# Mutational analysis of a nanobody designed against an archaeal Lrp-family regulator

Target, an archaeal DNA-binding transcriptional regulator of the Lrp family: MSVGFVLINVTPGKERDVFDLLLKEPDIPEIYPLFGEYDLIAKVMVKDFDQLSDIVFNRIRKINGVTDTKTLTGGKF

Starting nanobody (VHH, 115 residues): QLQLVESGGGLVQAGGSMRLSCAASRNYGPNSMGWHRQAPGKQRELVAKILNSYIYYADSVKGRFTISRDNTKNTVYLQMNSLKVEDTAVYYCAASNLLDLDEYWGQGTQVTVSS

In the starting model, CDR2 lay against a target helix (F19, L23, K24) and strand (E30–Y32). CDR1 and framework residues met the intervening target loop (P26, P29), while CDR3 reached target strand residues including F5, E30, K43 and M45.

All structures were modeled, and every binding effect is a prediction rather than a measurement. Numbering is sequential along each chain, not by an antibody scheme, and residues belong to the nanobody unless assigned to the target.

## 1. N97T

N97 in CDR3 hydrogen-bonded through its backbone to target K43. With N97T, the nanobody was predicted to bind about as strongly, and the parent sequence was retained. T97 added a backbone bond to target E30, which N31 also bonded. Reliance on backbone contacts may explain the tolerance.

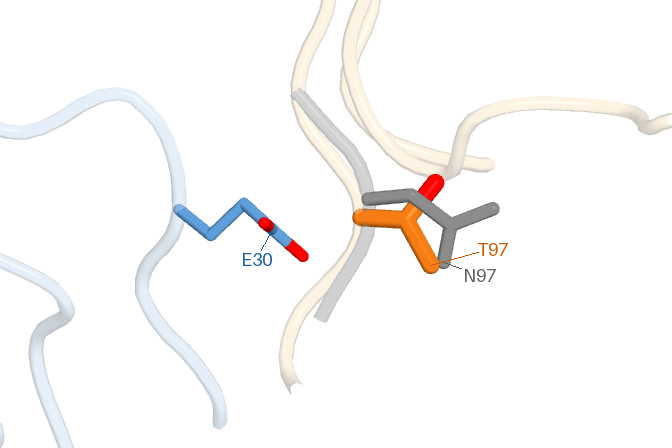
N97T beside target E30, with the old side chain gray, the new one orange and the target blue. The close-ups each come from a single predicted structure, whose polar contacts are dashed; the text follows the consensus of the predictions, so the two can differ.

## 2. L51F/S96W

L51 (CDR2) rested against target L23 and E30–Y32, while S96 (CDR3) touched target P29 and hydrogen-bonded to target E30 and K43. With both mutations applied, predicted binding was greatly reduced. The mutant could not be placed reliably; either larger ring may have crowded the interface.

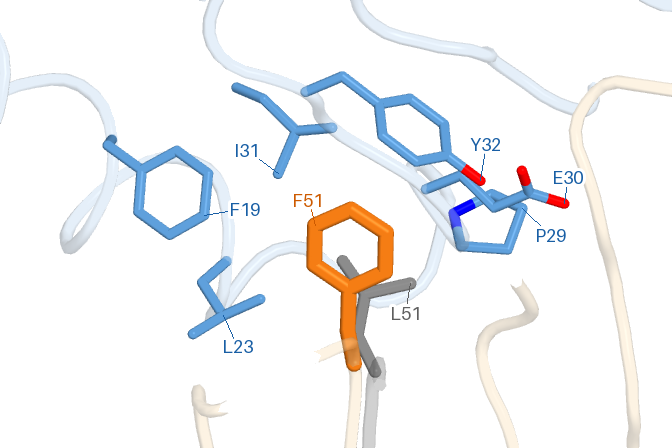
L51F among target F19, L23 and P29–Y32.

## 3. N31Y/N52I/I55M

N31 (CDR1) grazed target E30 and Y32; in CDR2, N52 brushed target Y32 and I55 target L23. Modeled binding deteriorated sharply relative to the parent sequence. No dependable complex emerged, a result these marginal contacts did not explain.

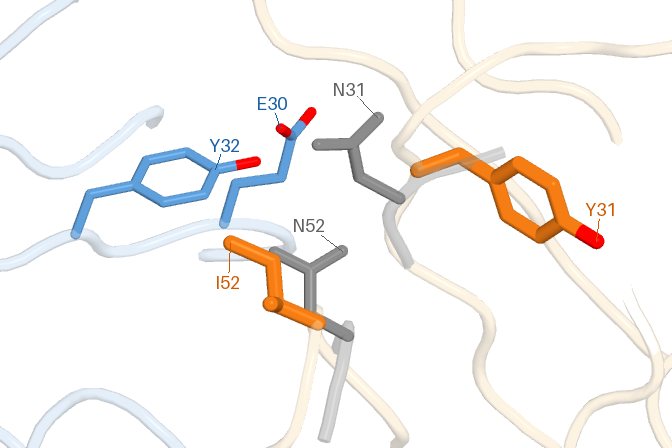
N52I and N31Y near target E30 and Y32.

## 4. L51W/Y56D/D102Q

L51 bridged the target helix and strand, Y56 (CDR2) lay on target L23 and K24, and D102 (CDR3) formed a salt bridge with target K76. The combination severely impaired predicted binding, leaving the orientation uncertain. Excess bulk at 51 or a charge beside target L23 may have contributed.

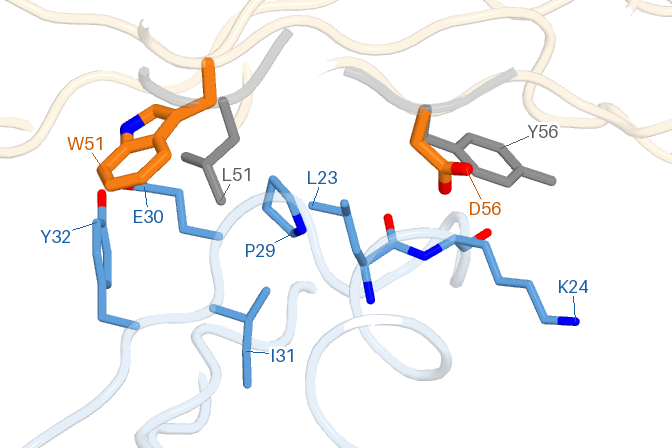
L51W and Y56D superimposed on the parent pose, with target L23, K24 and P29–Y32.

## 5. K49N/Y56Q/L98Q

K49 (CDR2) hydrogen-bonded to the backbone of target L23 and I28, and Y56 covered target L23 and K24. L98 (CDR3) contacted target Y32 and made a backbone bond to target E30. The mutant was predicted to bind far less strongly and lacked a well-defined placement. Asparagine probably could not match lysine's reach, and the glutamines offered less nonpolar surface.

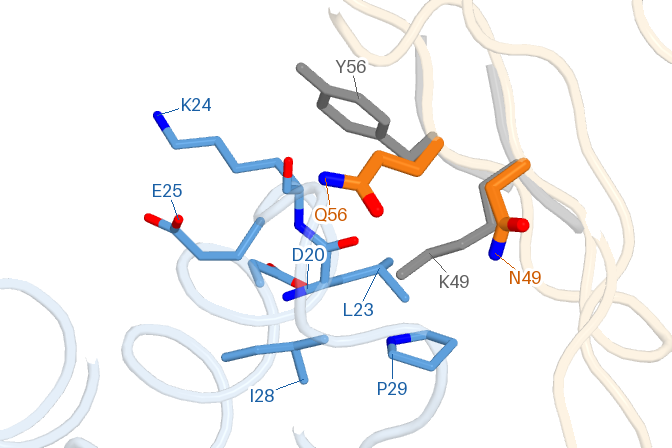
K49N and Y56Q overlaid on the parent pose, with target L23, K24, I28 and neighbors.

## 6. D102N

D102 paired with target K76. With D102N applied, predicted binding was enhanced, and this mutant became the parent sequence. N102 only skimmed target K43 and M45, and both the salt bridge and the L101 contact with target K76 disappeared. The contacts did not explain the gain, although a neutral amide may cost less to desolvate than a carboxylate.

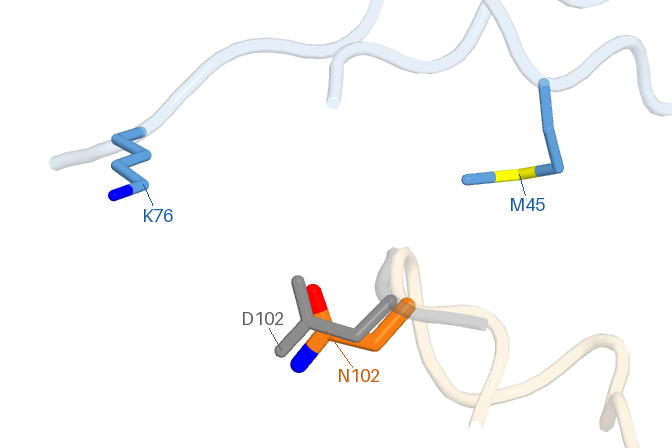
D102N with target M45 and K76.

## 7. Y54M/L98V

Y54 (CDR2) lay against target F19 and L23, and L98 against target Y32. Computed binding fell far below that of the parent sequence, and no reliable arrangement was found. Loss of the ring, or the shorter, β-branched valine, could have disrupted packing.

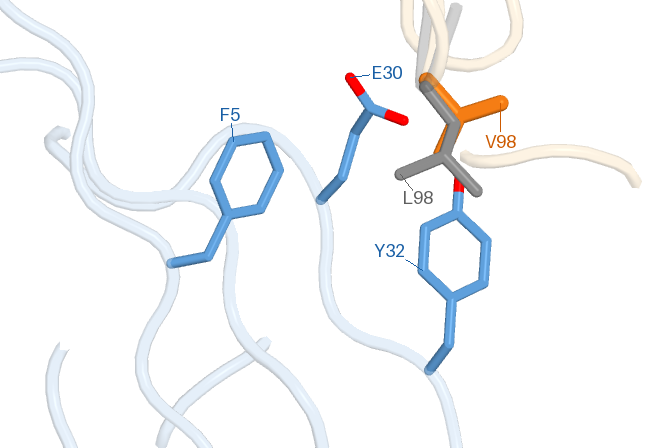
L98V with target F5, E30 and Y32.

## 8. Y54M

Here only Y54, over target F19 and L23, was replaced. This mutation strongly impaired predicted binding. M54 kept target F19 but lost target L23, and E103 lost target P29. New contacts from K49 to target P29 and from L101 to target G74 did not compensate, suggesting that the helical patch favored a broad aromatic face.

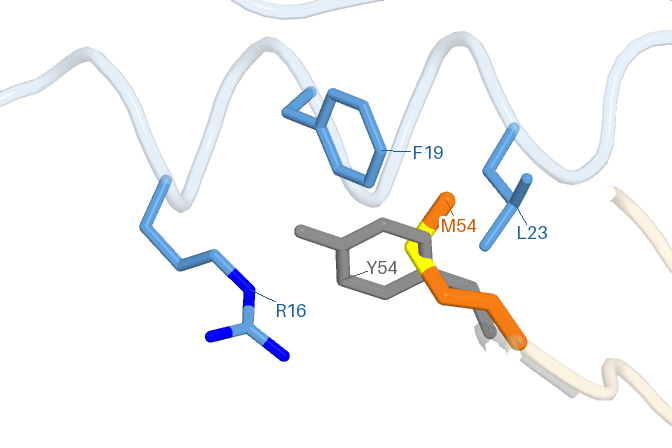
Y54M beside target R16, F19 and L23.

## 9. S32N/Y54Q

S32 (CDR1) hydrogen-bonded to the backbone of target P29, while Y54 covered the target helix. The mutant was expected to bind much more weakly and could not be positioned with confidence. Removing the ring again offered a plausible cause, though S32N was not examined separately.

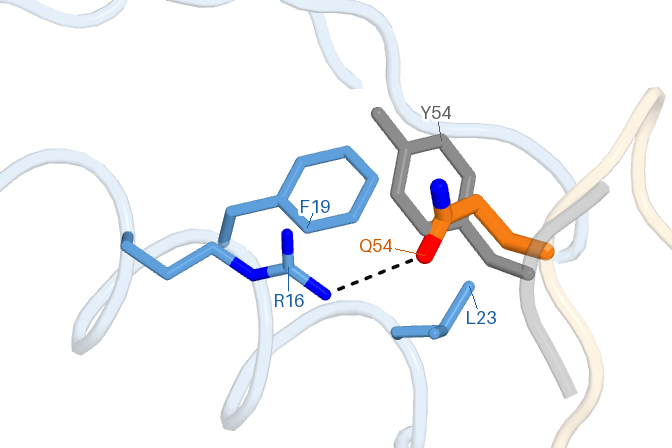
Y54Q beside target R16, F19 and L23.

## 10. L51D/Y54R/Y56L

L51, Y54 and Y56 all converged on target L23. With these mutations applied, modeled binding was greatly reduced, and the complex was poorly defined. Placing charged groups against a largely nonpolar patch was probably costly.

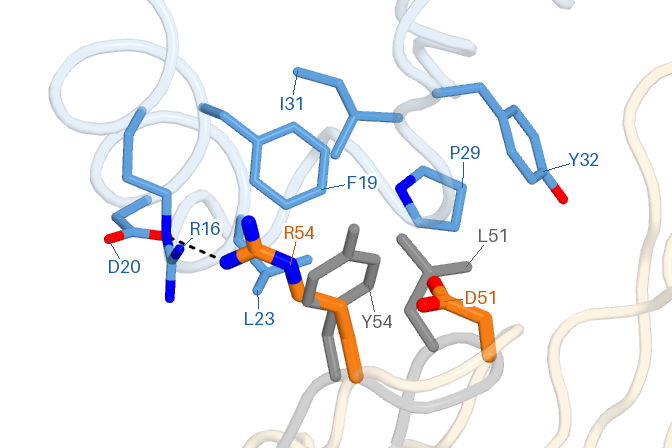
Y54R and L51D with target F19, L23, I31, Y32 and neighbors.

## 11. N31S/N97Q

N31 lightly touched target E30 and Y32, and the N97 backbone bonded to target K43. Predicted binding deteriorated relative to the parent sequence. S31 gained a hydrogen bond to target Y32 and Q97 kept the backbone bond, so the contacts left the decline unexplained.

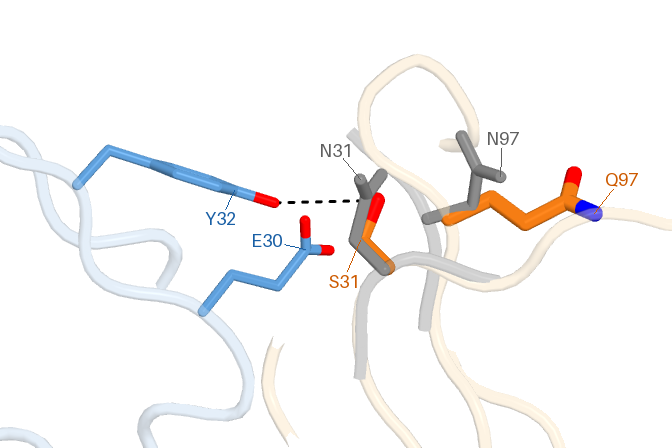
N97Q and N31S near target E30 and Y32.

## 12. N31L

N31, at the fringe of target E30 and Y32, was mutated alone. The mutation severely impaired computed binding, although L31 settled against target Y32. Because every mutant replacing N31 fared worse, its amide may have supported the local conformation or solvation.

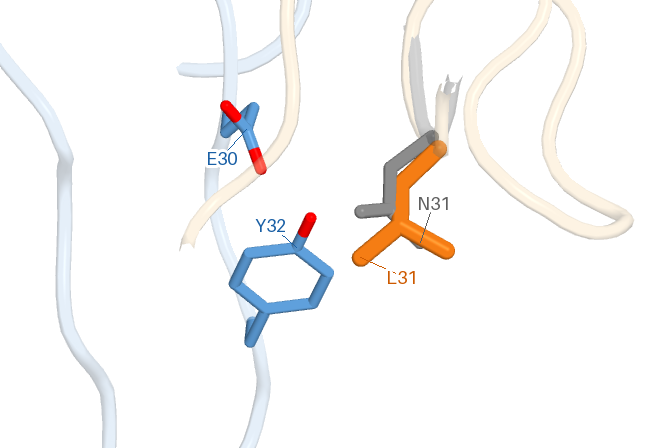
N31L near target E30 and Y32.

## 13. N52D/E103W

N52 brushed target Y32, and E103 (CDR3) contacted target P29 and M45. The mutant was predicted to bind more strongly and became the parent sequence. D52 remained peripheral, whereas W103 spread over target D27, P29 and M45. An indole plausibly suited the proline and methionine better than a carboxylate did, but neither mutation was isolated.

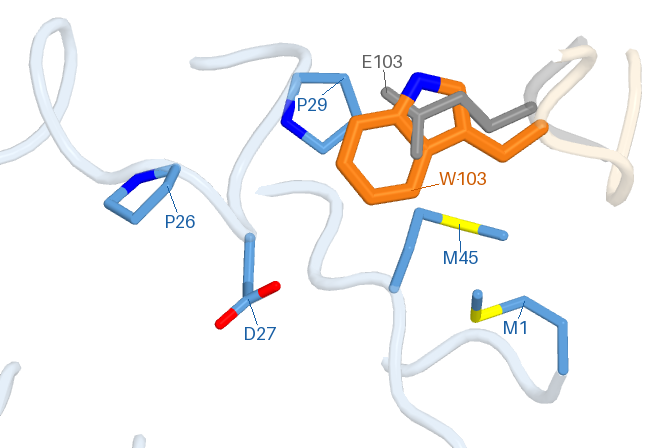
E103W with target M1, P26, D27, P29 and M45.

## 14. Y54W

Y54 still rested on target F19 and L23. With Y54W applied, predicted binding was roughly maintained, and tyrosine stayed in the parent sequence. W54 preserved both contacts and added target Y32 and P33. An aromatic ring thus appeared sufficient, with no evident benefit from extra area.

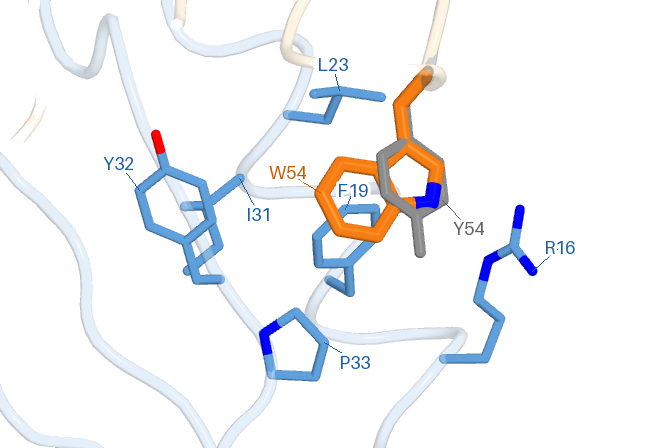
Y54W among target R16, F19, L23 and I31–P33.

## 15. G29N/P30F/N97T

G29 and P30 (CDR1) had no persistent target contact, while the N97 backbone bonded to target K43. Modeled binding improved, and this mutant became the parent sequence. N29 and F30 also lacked stable contacts. T97 added a backbone bond to target E30, and S96 recovered contacts with target P29, E30 and K43 that had lapsed since the start. Since N97T alone had been neutral in an earlier background, CDR1 reshaping may have contributed indirectly.

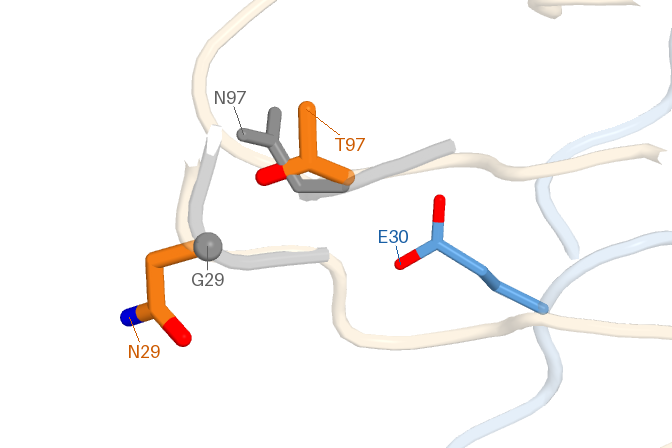
N97T and G29N with target E30.

## 16. S96Y

S96 sat against target P29 and E30, hydrogen-bonding to target E30 and K43. The mutation drastically impaired predicted binding, and no trustworthy placement remained. As with the mutant containing S96W, a large ring probably did not fit this confined polar site.

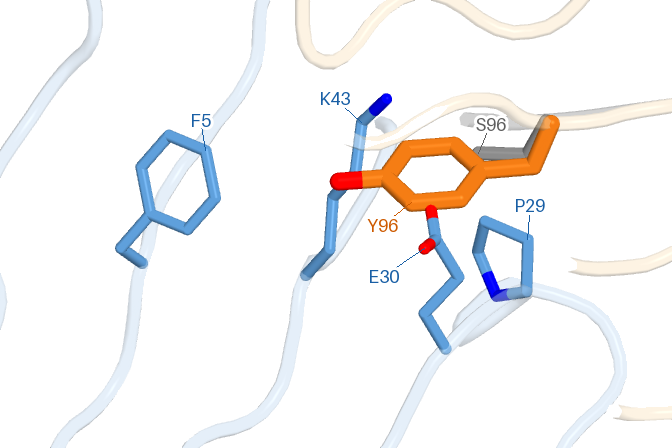
S96Y superimposed on the parent pose, with target F5, P29, E30 and K43.

## Final design and target preferences

The best design carried G29N/P30F/N52D/N97T/D102N/E103W. Its interface was modeled with confidence, and its predicted binding was far better than that of the starting nanobody.

Final sequence: QLQLVESGGGLVQAGGSMRLSCAASRNYNFNSMGWHRQAPGKQRELVAKILDSYIYYADSVKGRFTISRDNTKNTVYLQMNSLKVEDTAVYYCAASTLLDLNWYWGQGTQVTVSS

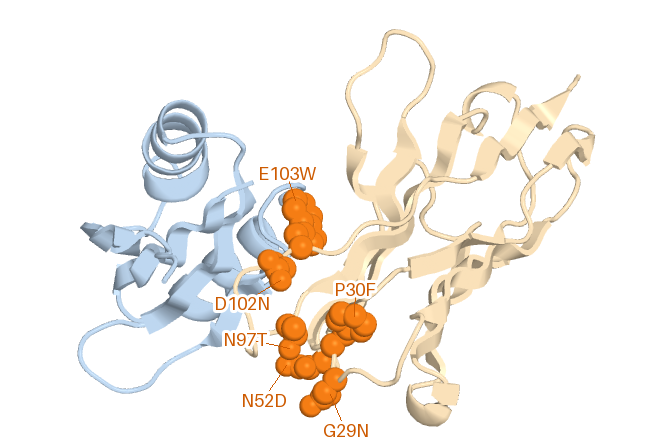
The final complex, with the target pale blue, the nanobody pale orange and mutated side chains as orange spheres.

The predictions favored nonpolar packing around a polar center. An aromatic residue at 54 covered target F19 and L23, flanked by L51 and Y56, while K49 and S32 bonded to the target backbone and framework H36 and L46 met target P26. At the center, the small S96 and the CDR3 backbone engaged target E30 and K43. Around them, L98 lay on target Y32, L101 on target V3 and F5, and W103 on target M1, D27, P29 and M45.

The models preferred neutral asparagine to aspartate at 102 and favored keeping N31; W103 and the CDR1 mutations were supported only in combination. They disfavored bulk at 96, loss of the ring at 54, and combinations that enlarged L51 or put charged or amide side chains in the CDR2 hydrophobic cluster. Additional contacts alone did not reliably signal stronger predicted binding.